A surface made largely of asparagine, serine, glycine and proline poses an awkward chemical problem. Its polar groups are already satisfied by water, and it offers few large hydrophobic side chains for a partner to bury. The site studied here, on Early nodulin-like protein 16 from Arabidopsis thaliana, was of this kind.

Target sequence: KRWTVGDNKFWNPNINYTIWAQDKHFYLDDWLYFVYERNQYNVIEVNETNYISCNPNNPIANWSRGAGRDLVHLNVTRHYYLISGNGGGCYGGMKLAVLVEKPPPPPAAAPNKN

Starting design, an 87-residue minibinder: MSEAEKMVEESNLPEDKKEILKNIVRSAEKELKQHLETLGKIVERVKKEGKFTKEDYEEIGRFMIWLIDFAKYLANALAYLLSGVSQ

Structure prediction before any mutation:
């Protein structure tokens, strides 16, 4: 599944991305799609400390390609922390944390109650 | 290490909160320095040419927005960091 981050508000300051994310489940091999004005912001992946502190140094990855339409592949079951590392965007709320889960298993045989 | 970073390091905050606050300070100082360098270049050009351009006002406006956003961010970050100190 491809998620448009922020839906019709896209990747901009003064949007609460925690609220955007809280009613969603992100599964392995989902994609996050970031849309923003090119050259104004970016999409970088950081660790939890740098996410909290809005520190863009030593990123895990730079997902920005320069067109303001960036795709992040959620290919590992872990937390991903994404910020805008320029333009003061993270201070303005351009930060997103997601936990990637394995897809729900198919229906199984009745559980062993022993 | 800046004077603000030294004050955080010498504080009695837990180490994980010291690291977060030092990271906030370090990153904000870097961004502030970049804004001040840009403003300094604007001032030098205006002293020679006698006028501000539209781009100058836009850059000044971006700095003012940065200050507002950082102040709001810092207030929330300090509230978070200090909420656990008195436990």
């Amino acid at each position: 599944k491809r998620w448009t981050v922020g839906d019709n508000k896209f990747w901009n300051p003064n949007i609460n991305y925690t609220i955007w994310a809280q009613d969603k489940h992100f599964y392995l091999d989902d994609w996050l799609y970031f849309v923003y004005e090119r050259n104004q912001y970016n999409v970088i992946e950081v660790n939890e400390t740098n996410y909290i502190s809005c520190n863009p140094n030593n990123p895990i990855a730079n997902w920005s390609r320069g067109a303001g339409r960036d795709l992040v592949h959620l290919n590992v079951t872990r937390h991903y922390y994404l910020i805008s590392g320029n333009g003061g965007g993270c201070y303005g709320g351009m930060k997103l944390a997601v936990l990637v889960e394995k897809p729900p298993p198919p229906p199984a045989a009745a559980p062993n109650k022993n | 290490m800046s004077e603000a970073e030294k004050m955080v390091e010498e504080s009695n905050l837990p180490e994980d909160k010291k690291e977060i606050l030092k990271n906030i300070v370090r990153s904000a100082e870097k961004e502030l320095k970049q804004h001040l360098e840009t403003l300094g270049k604007i001032v030098e050009r205006v002293k020679k040419e006698g006028k501000f351009t539209k781009e100058d006002y836009e850059e000044i406006g971006r700095f003012m927005i940065w200050l507002i956003d950082f102040a709001k961010y810092l207030a929330n970050a300090l509230a978070y960091l200090l909420s656990g100190v008195s436990q």

All structures and changes in binding described here came from computation, not experiment.

At the start, binder helix 2 lay along target residues N50, I52, S53, N55 and N57, while helix 3 gathered around target Y91. Each trial mutated the baseline, the best design up to that point, and was compared with it.

Trial 1 combined K30T, E31Y and D69N. Binder K30 had hydrogen-bonded to target N57, E31 had grazed target G88 and Y91, and D69 had rested against target Y91 and G92. The mutant was predicted to stick far worse than the baseline. It could not be placed reliably on the target, so its contacts were unknown, and no one mutation could be blamed.

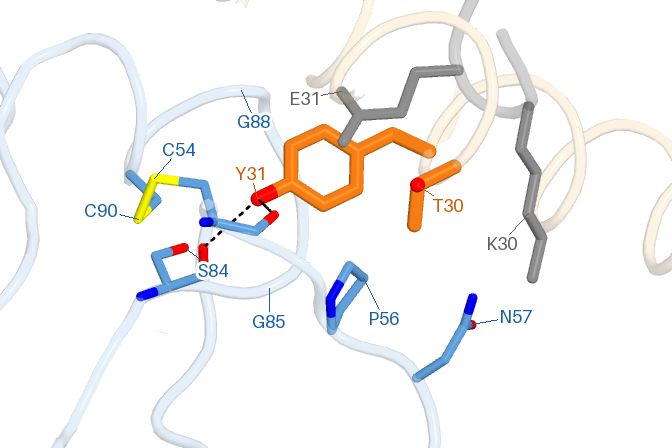
E31Y and K30T near target C54, P56, N57 and G88, with old side chains in gray, new ones in orange and target residues in blue. In every panel, a dashed line is a polar contact in that particular model; a bond that most other predictions lack is treated as absent in the text.

Trial 2 made W66H, replacing a tryptophan that lay against target Y91. The predicted effect was much weaker binding. No dependable bound arrangement emerged, but histidine is smaller and more polar, and perhaps could not cover the tyrosine as the broad indole ring had.

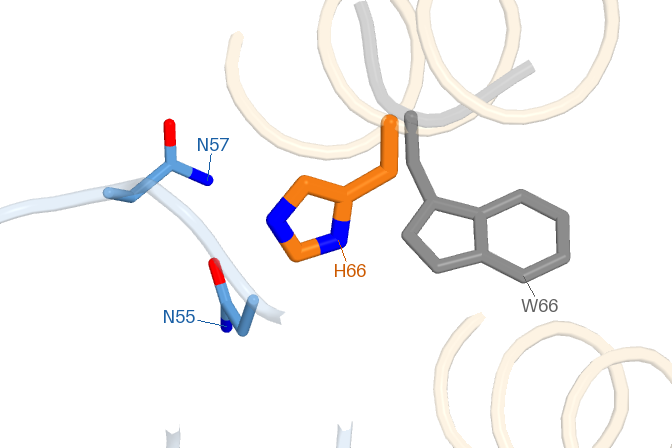
W66H near target N55 and N57, with the old binder laid onto the new pose.

Trial 3 paired I65Q with A75P, at helix 3 positions that had no lasting target contact. In predicted binding, the result was about on par with the baseline, and it was not kept. Neither new residue engaged the target, although binder N23 now met target T49 and binder Y80 met target I52. Proline usually strains a helix, yet the pair showed no clear net cost.

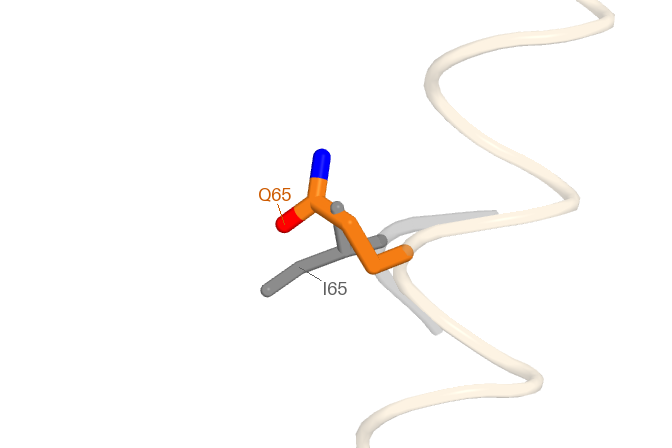
I65Q, with no target residue close enough to be drawn.

Trial 4 introduced Q34E and D69Y. Binder Q34 had no regular partner on the target, while D69 touched target Y91 and G92. Predicted binding moved sharply upward, and both mutations entered the baseline. E34 stayed out of the interface, whereas Y69 kept the old contacts and added target P13 and G88. An aromatic ring suits proline and the exposed backbone of glycine, and it avoids the cost of burying a carboxylate. That made D69Y the more plausible cause, although it was not tested alone.

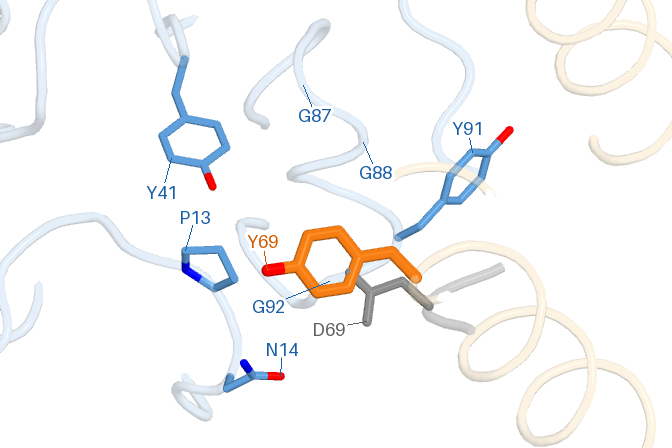
D69Y among target P13, G88, Y91 and G92.

Trial 5 made N23S, Y69H and F70I. Binder N23 had hydrogen-bonded to target N50, S53 and N55, Y69 had covered the target patch of P13, G88, Y91 and G92, and F70 had leaned on target Y91. The computed verdict was a heavy loss. No trustworthy complex was found. Shrinking two neighbouring aromatic residues may have undone the packing around target Y91, but the three effects could not be separated.

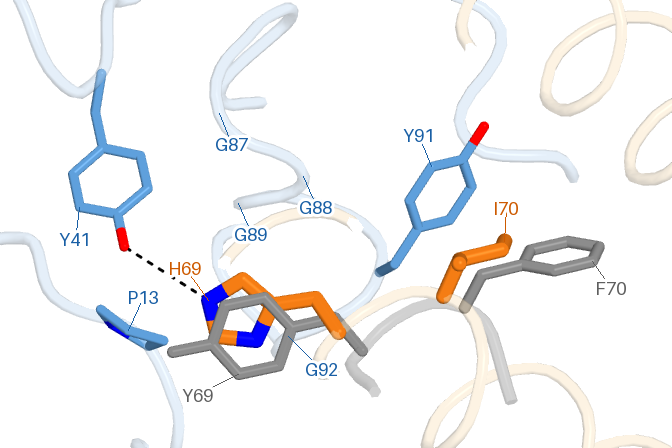
Y69H and F70I near target P13, G88, Y91 and G92.

Trial 6 tested F70Y, adding a hydroxyl to a ring that contacted target Y91. Modelled binding worsened greatly, and the binder's position became uncertain. Possibly the hydroxyl had no room, or was buried without a hydrogen-bond partner.

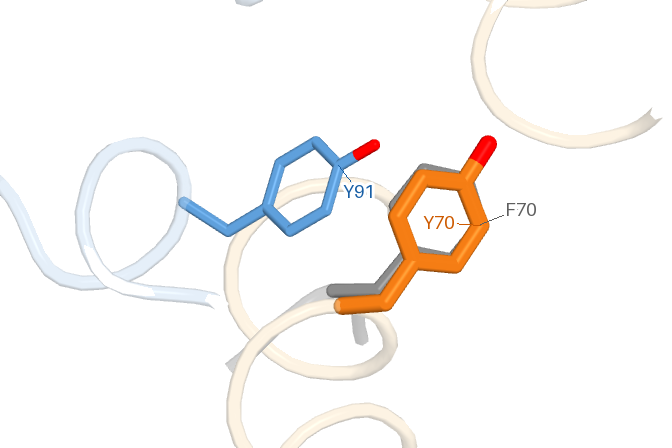
F70Y beside target Y91.

Trial 7 made Y69W, exchanging the ring that spanned target P13, G88, Y91 and G92 for a larger one. This binder was expected to hold the target far less well than the baseline. With no reliable structure to inspect, one could only infer that the patch was selective about shape, and that an aromatic ring as such was not enough.

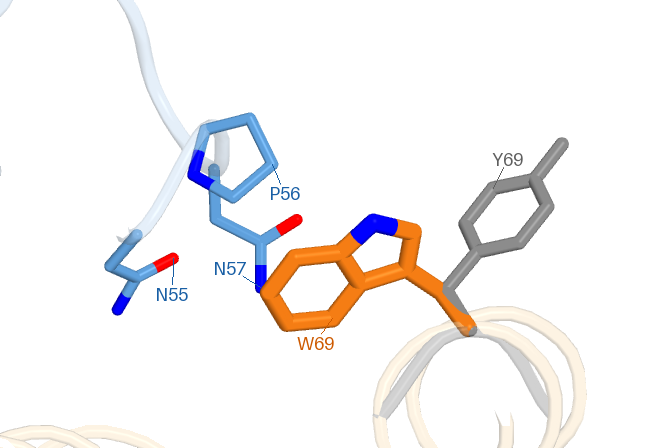
Y69W near target N55, P56 and N57, with the old binder superimposed on the new pose.

Trial 8 combined N23H, A28I and Y69S. Binder N23 had bonded to target N50, S53 and N55, A28 had just reached target Y91, and Y69 had lain across the proline and glycine patch. The modelled effect was a severe weakening of binding, and no clear placement emerged. Serine could hardly replace a ring's surface, and the two enlarged helix 2 residues may have added crowding.

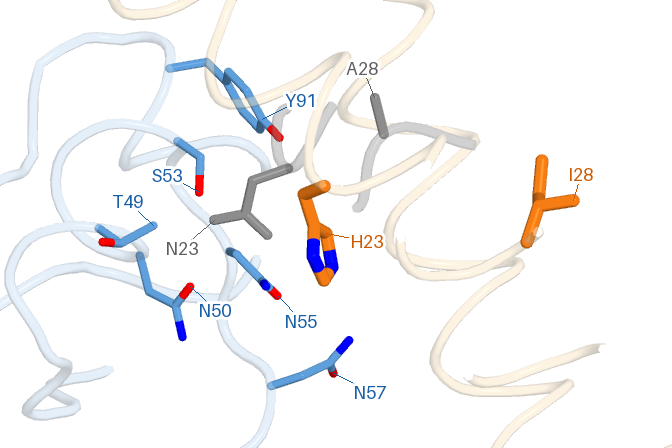
N23H and A28I near target N50, S53, N55 and Y91.

Trial 9 changed helix 2 with I20M, A28F and E31V. Binder I20 had touched target I52 and made a backbone hydrogen bond to target S53. A28 had skimmed target Y91, to which binder E31 was hydrogen-bonded in this baseline. In predicted binding, the mutant was far inferior to the baseline. New contacts could not be assigned, though extra bulk near target Y91 and the loss of the glutamate's bond were both plausible causes.

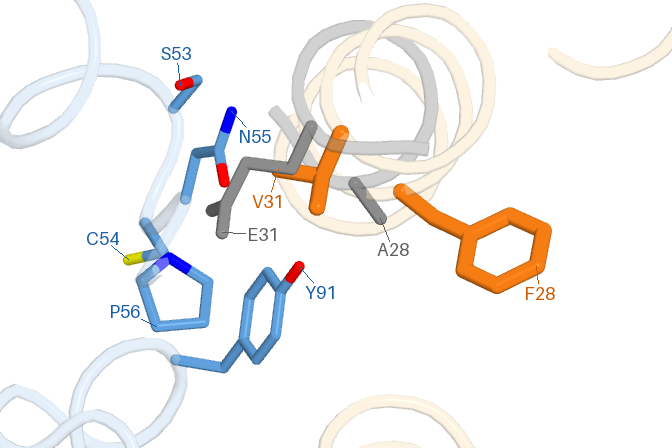
E31V and A28F near target S53, N55 and Y91, with the old binder laid onto the new pose.

Trial 10 made I65G, at a position with no persistent target contact. Predicted binding went downward. G65 also stayed off the target, and binder K72 gained a hydrogen bond to target N14, so the contacts did not explain the decline. Glycine's flexibility may have destabilized helix 3 next to binder W66.

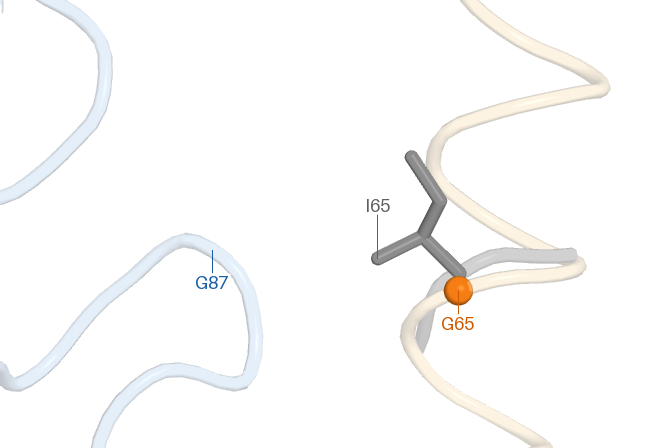
I65G near target G87.

Trial 11 brought together S27W, K30T and W66L. Binder S27 had sat against target N55, K30 had bonded to target N57, and W66 had flanked target Y91. The prediction was a large loss, with no credible bound geometry. Crowding at position 27, shorter reach at 30 and a missing ring at 66 could each have contributed.

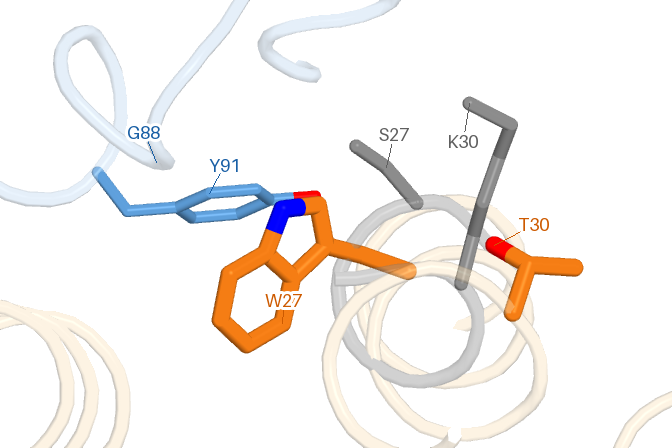
S27W and K30T near target G88 and Y91, with the old binder superimposed on the new pose.

Trial 12 tested Y69V, replacing the tyrosine that touched target P13, G88, Y91 and G92. Computed binding deteriorated badly, and the complex was too uncertain to interpret. Valine is hydrophobic but short and poorly suited to helices, so it probably could not span the patch.

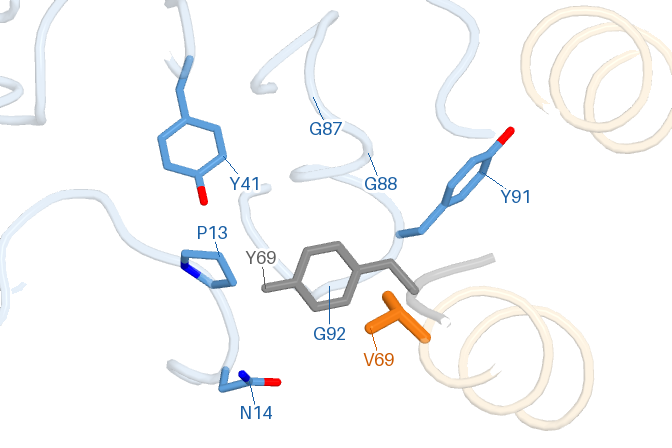
Y69V near target P13, G88, Y91 and G92.

Trial 13 made Y73F. Binder Y73 had hydrogen-bonded to the backbone of target I52 and S53 while pressing against target C54 and Y91. The mutant was predicted to stick better than the baseline, and replaced it. F73 gave up the hydrogen bonding but nestled against target S53, C54 and Y91. A buried hydroxyl must repay the cost of leaving water, and this one perhaps had not, or had held the ring in a less favorable position.

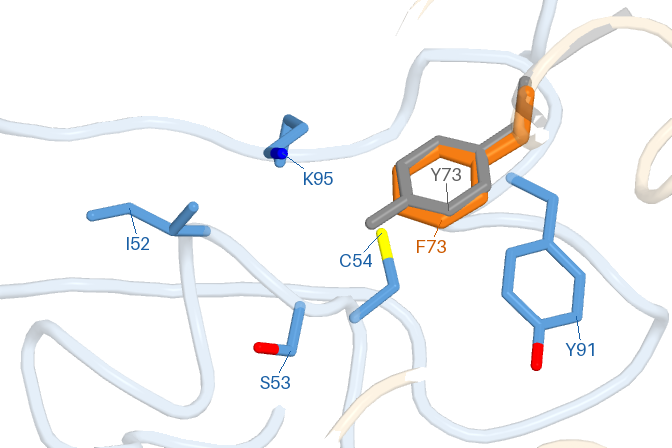
Y73F beside target I52, S53, C54 and Y91.

Trial 14 combined N23S, I24L and I65Q. Binder N23 had bonded to target N50, S53 and N55, I24 had touched target S53, and I65 had lain outside the interface. The predicted effect was slightly stronger binding, and all three were carried forward. S23 kept the same partners and added a backbone hydrogen bond to target N55. L24 still met target S53, Q65 remained unengaged, and binder I20 gained contact with target T49. The smaller serine may have let helix 2 sit more snugly, but its share of this small gain was not isolated.

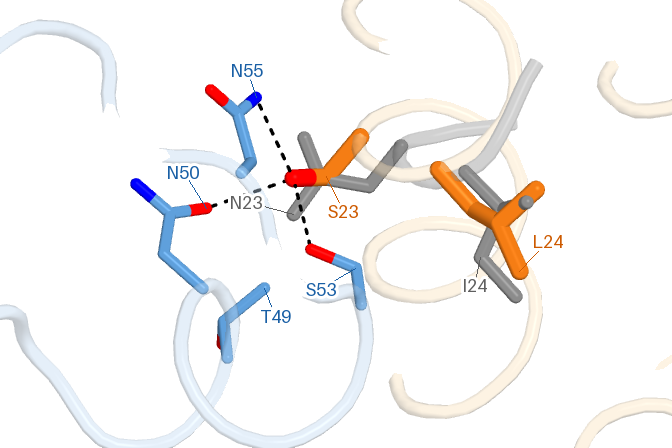
N23S and I24L near target T49, N50, S53 and N55.

Trial 15 made L24I, Y69P and F70Y. Binder L24 had rested on target S53, Y69 on the patch from target P13 to G92, and F70 on target Y91. As modelled, the result was far inferior to the baseline. I24 and Y70 kept their positions' partners, but P69 reached only target Y91. Binder I20 lost target T49, while binder E31 gained a hydrogen bond to target Y91. Lost coverage and a proline within the helix were likely liabilities, and F70Y had already fared poorly alone.

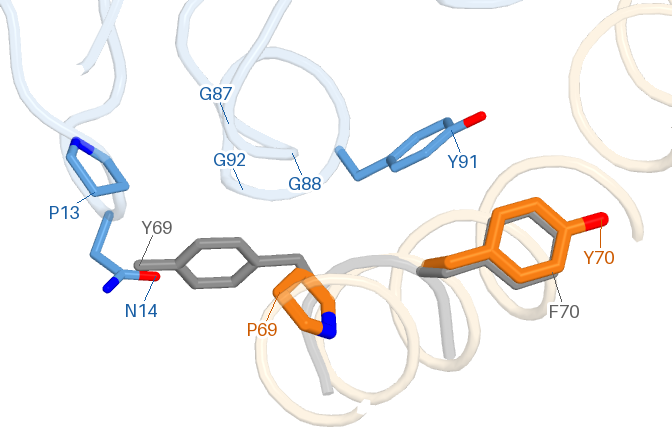
Y69P and F70Y near target P13, G88, Y91 and G92.

Trial 16 introduced L24I, Y69T and K72A. Binder L24 and Y69 had the contacts just described, and K72 had brushed target N14. The predicted direction of binding was downward. I24 still touched target S53, but T69 met only target Y91, A72 made no stable contact, and binder I20 again lost target T49. Uncovering target P13, G88 and G92 was a reasonable explanation, though the other mutations may have contributed.

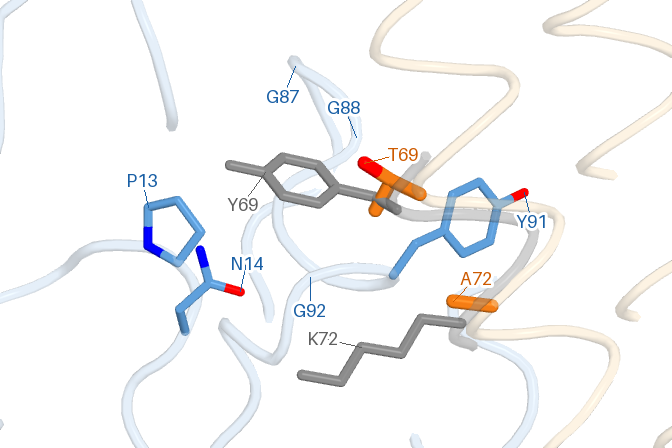
Y69T and K72A near target P13, N14, G88 and Y91.

Trial 17 tested E19L, where the binder's glutamate made marginal contact with target T49. The computed verdict was roughly neutral, and the baseline stood. L19 was just as peripheral, and binder I20 lost its contact with target T49. The leucine probably buried too little surface to matter.

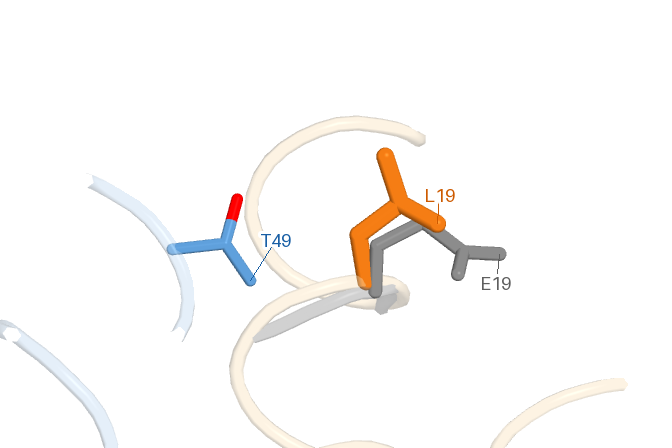
E19L near target T49.

Trial 18 paired S23Y with F73I. Binder S23 had bonded to target N50, S53 and N55, and F73 had fitted against target S53, C54 and Y91. Predicted binding worsened sharply, leaving no convincing placement. Tyrosine may have been too large for the polar cluster, and isoleucine a poor substitute for a flat ring.

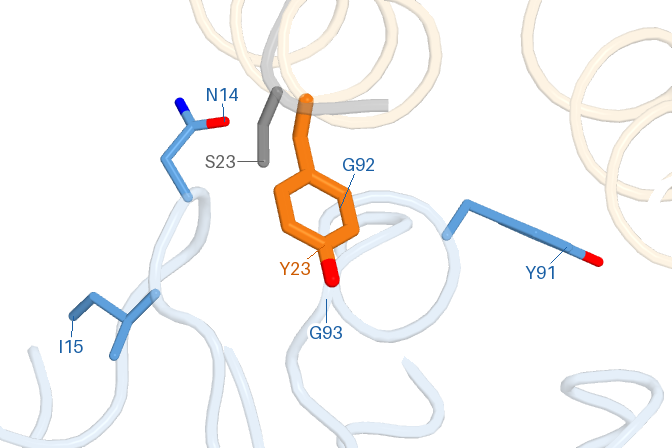
S23Y near target N14, Y91 and G92, with the old binder laid onto the new pose.

Trial 19 made L24T, Y69Q and F73T. Binder L24 had contacted target S53, Y69 had covered target P13, G88, Y91 and G92, and F73 had met target S53, C54 and Y91. This binder was expected to stick far worse than the baseline. Its contacts could not be determined, but three smaller, more polar side chains probably removed much of the hydrophobic packing.

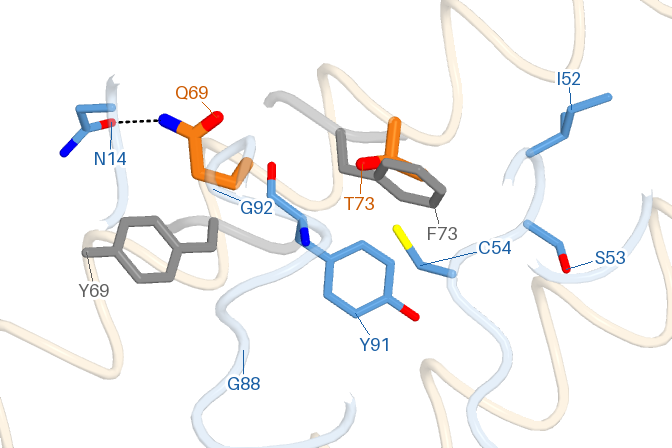
Y69Q and F73T near target S53, C54, G88 and Y91.

The best design overall came from trial 14 and carried N23S, I24L, Q34E, I65Q, D69Y and Y73F. It was predicted to bind far better than the starting design, with a confidently modelled interface.

Final sequence: MSEAEKMVEESNLPEDKKEILKSLVRSAEKELKEHLETLGKIVERVKKEGKFTKEDYEEIGRFMQWLIYFAKFLANALAYLLSGVSQ

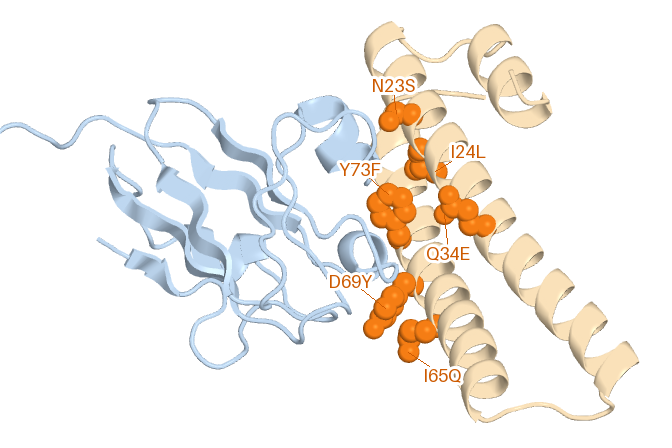
The final complex, with the target in pale blue, the binder in pale orange and side chains that differ from the start as orange spheres.

For this target, the predictions favor a cluster of binder aromatics, W66, Y69, F70 and F73, around target Y91. Tyrosine suits position 69, where it also covers target P13, G88 and G92, while phenylalanine is preferred to tyrosine at 70 and 73. On binder helix 2, where the evidence comes from combined mutations, they favor aliphatic residues at 20 and 24 against target T49, I52 and S53, and a small hydrogen-bonding residue at 23 for target N50, S53 and N55. The favored design also retains a small serine at 27 against target N55 and a lysine at 30 reaching target N57. The predictions argue against shrinking the aromatic residues, tryptophan at 69, glycine at 65 and, less certainly, bulky side chains at 23, 27 and 28.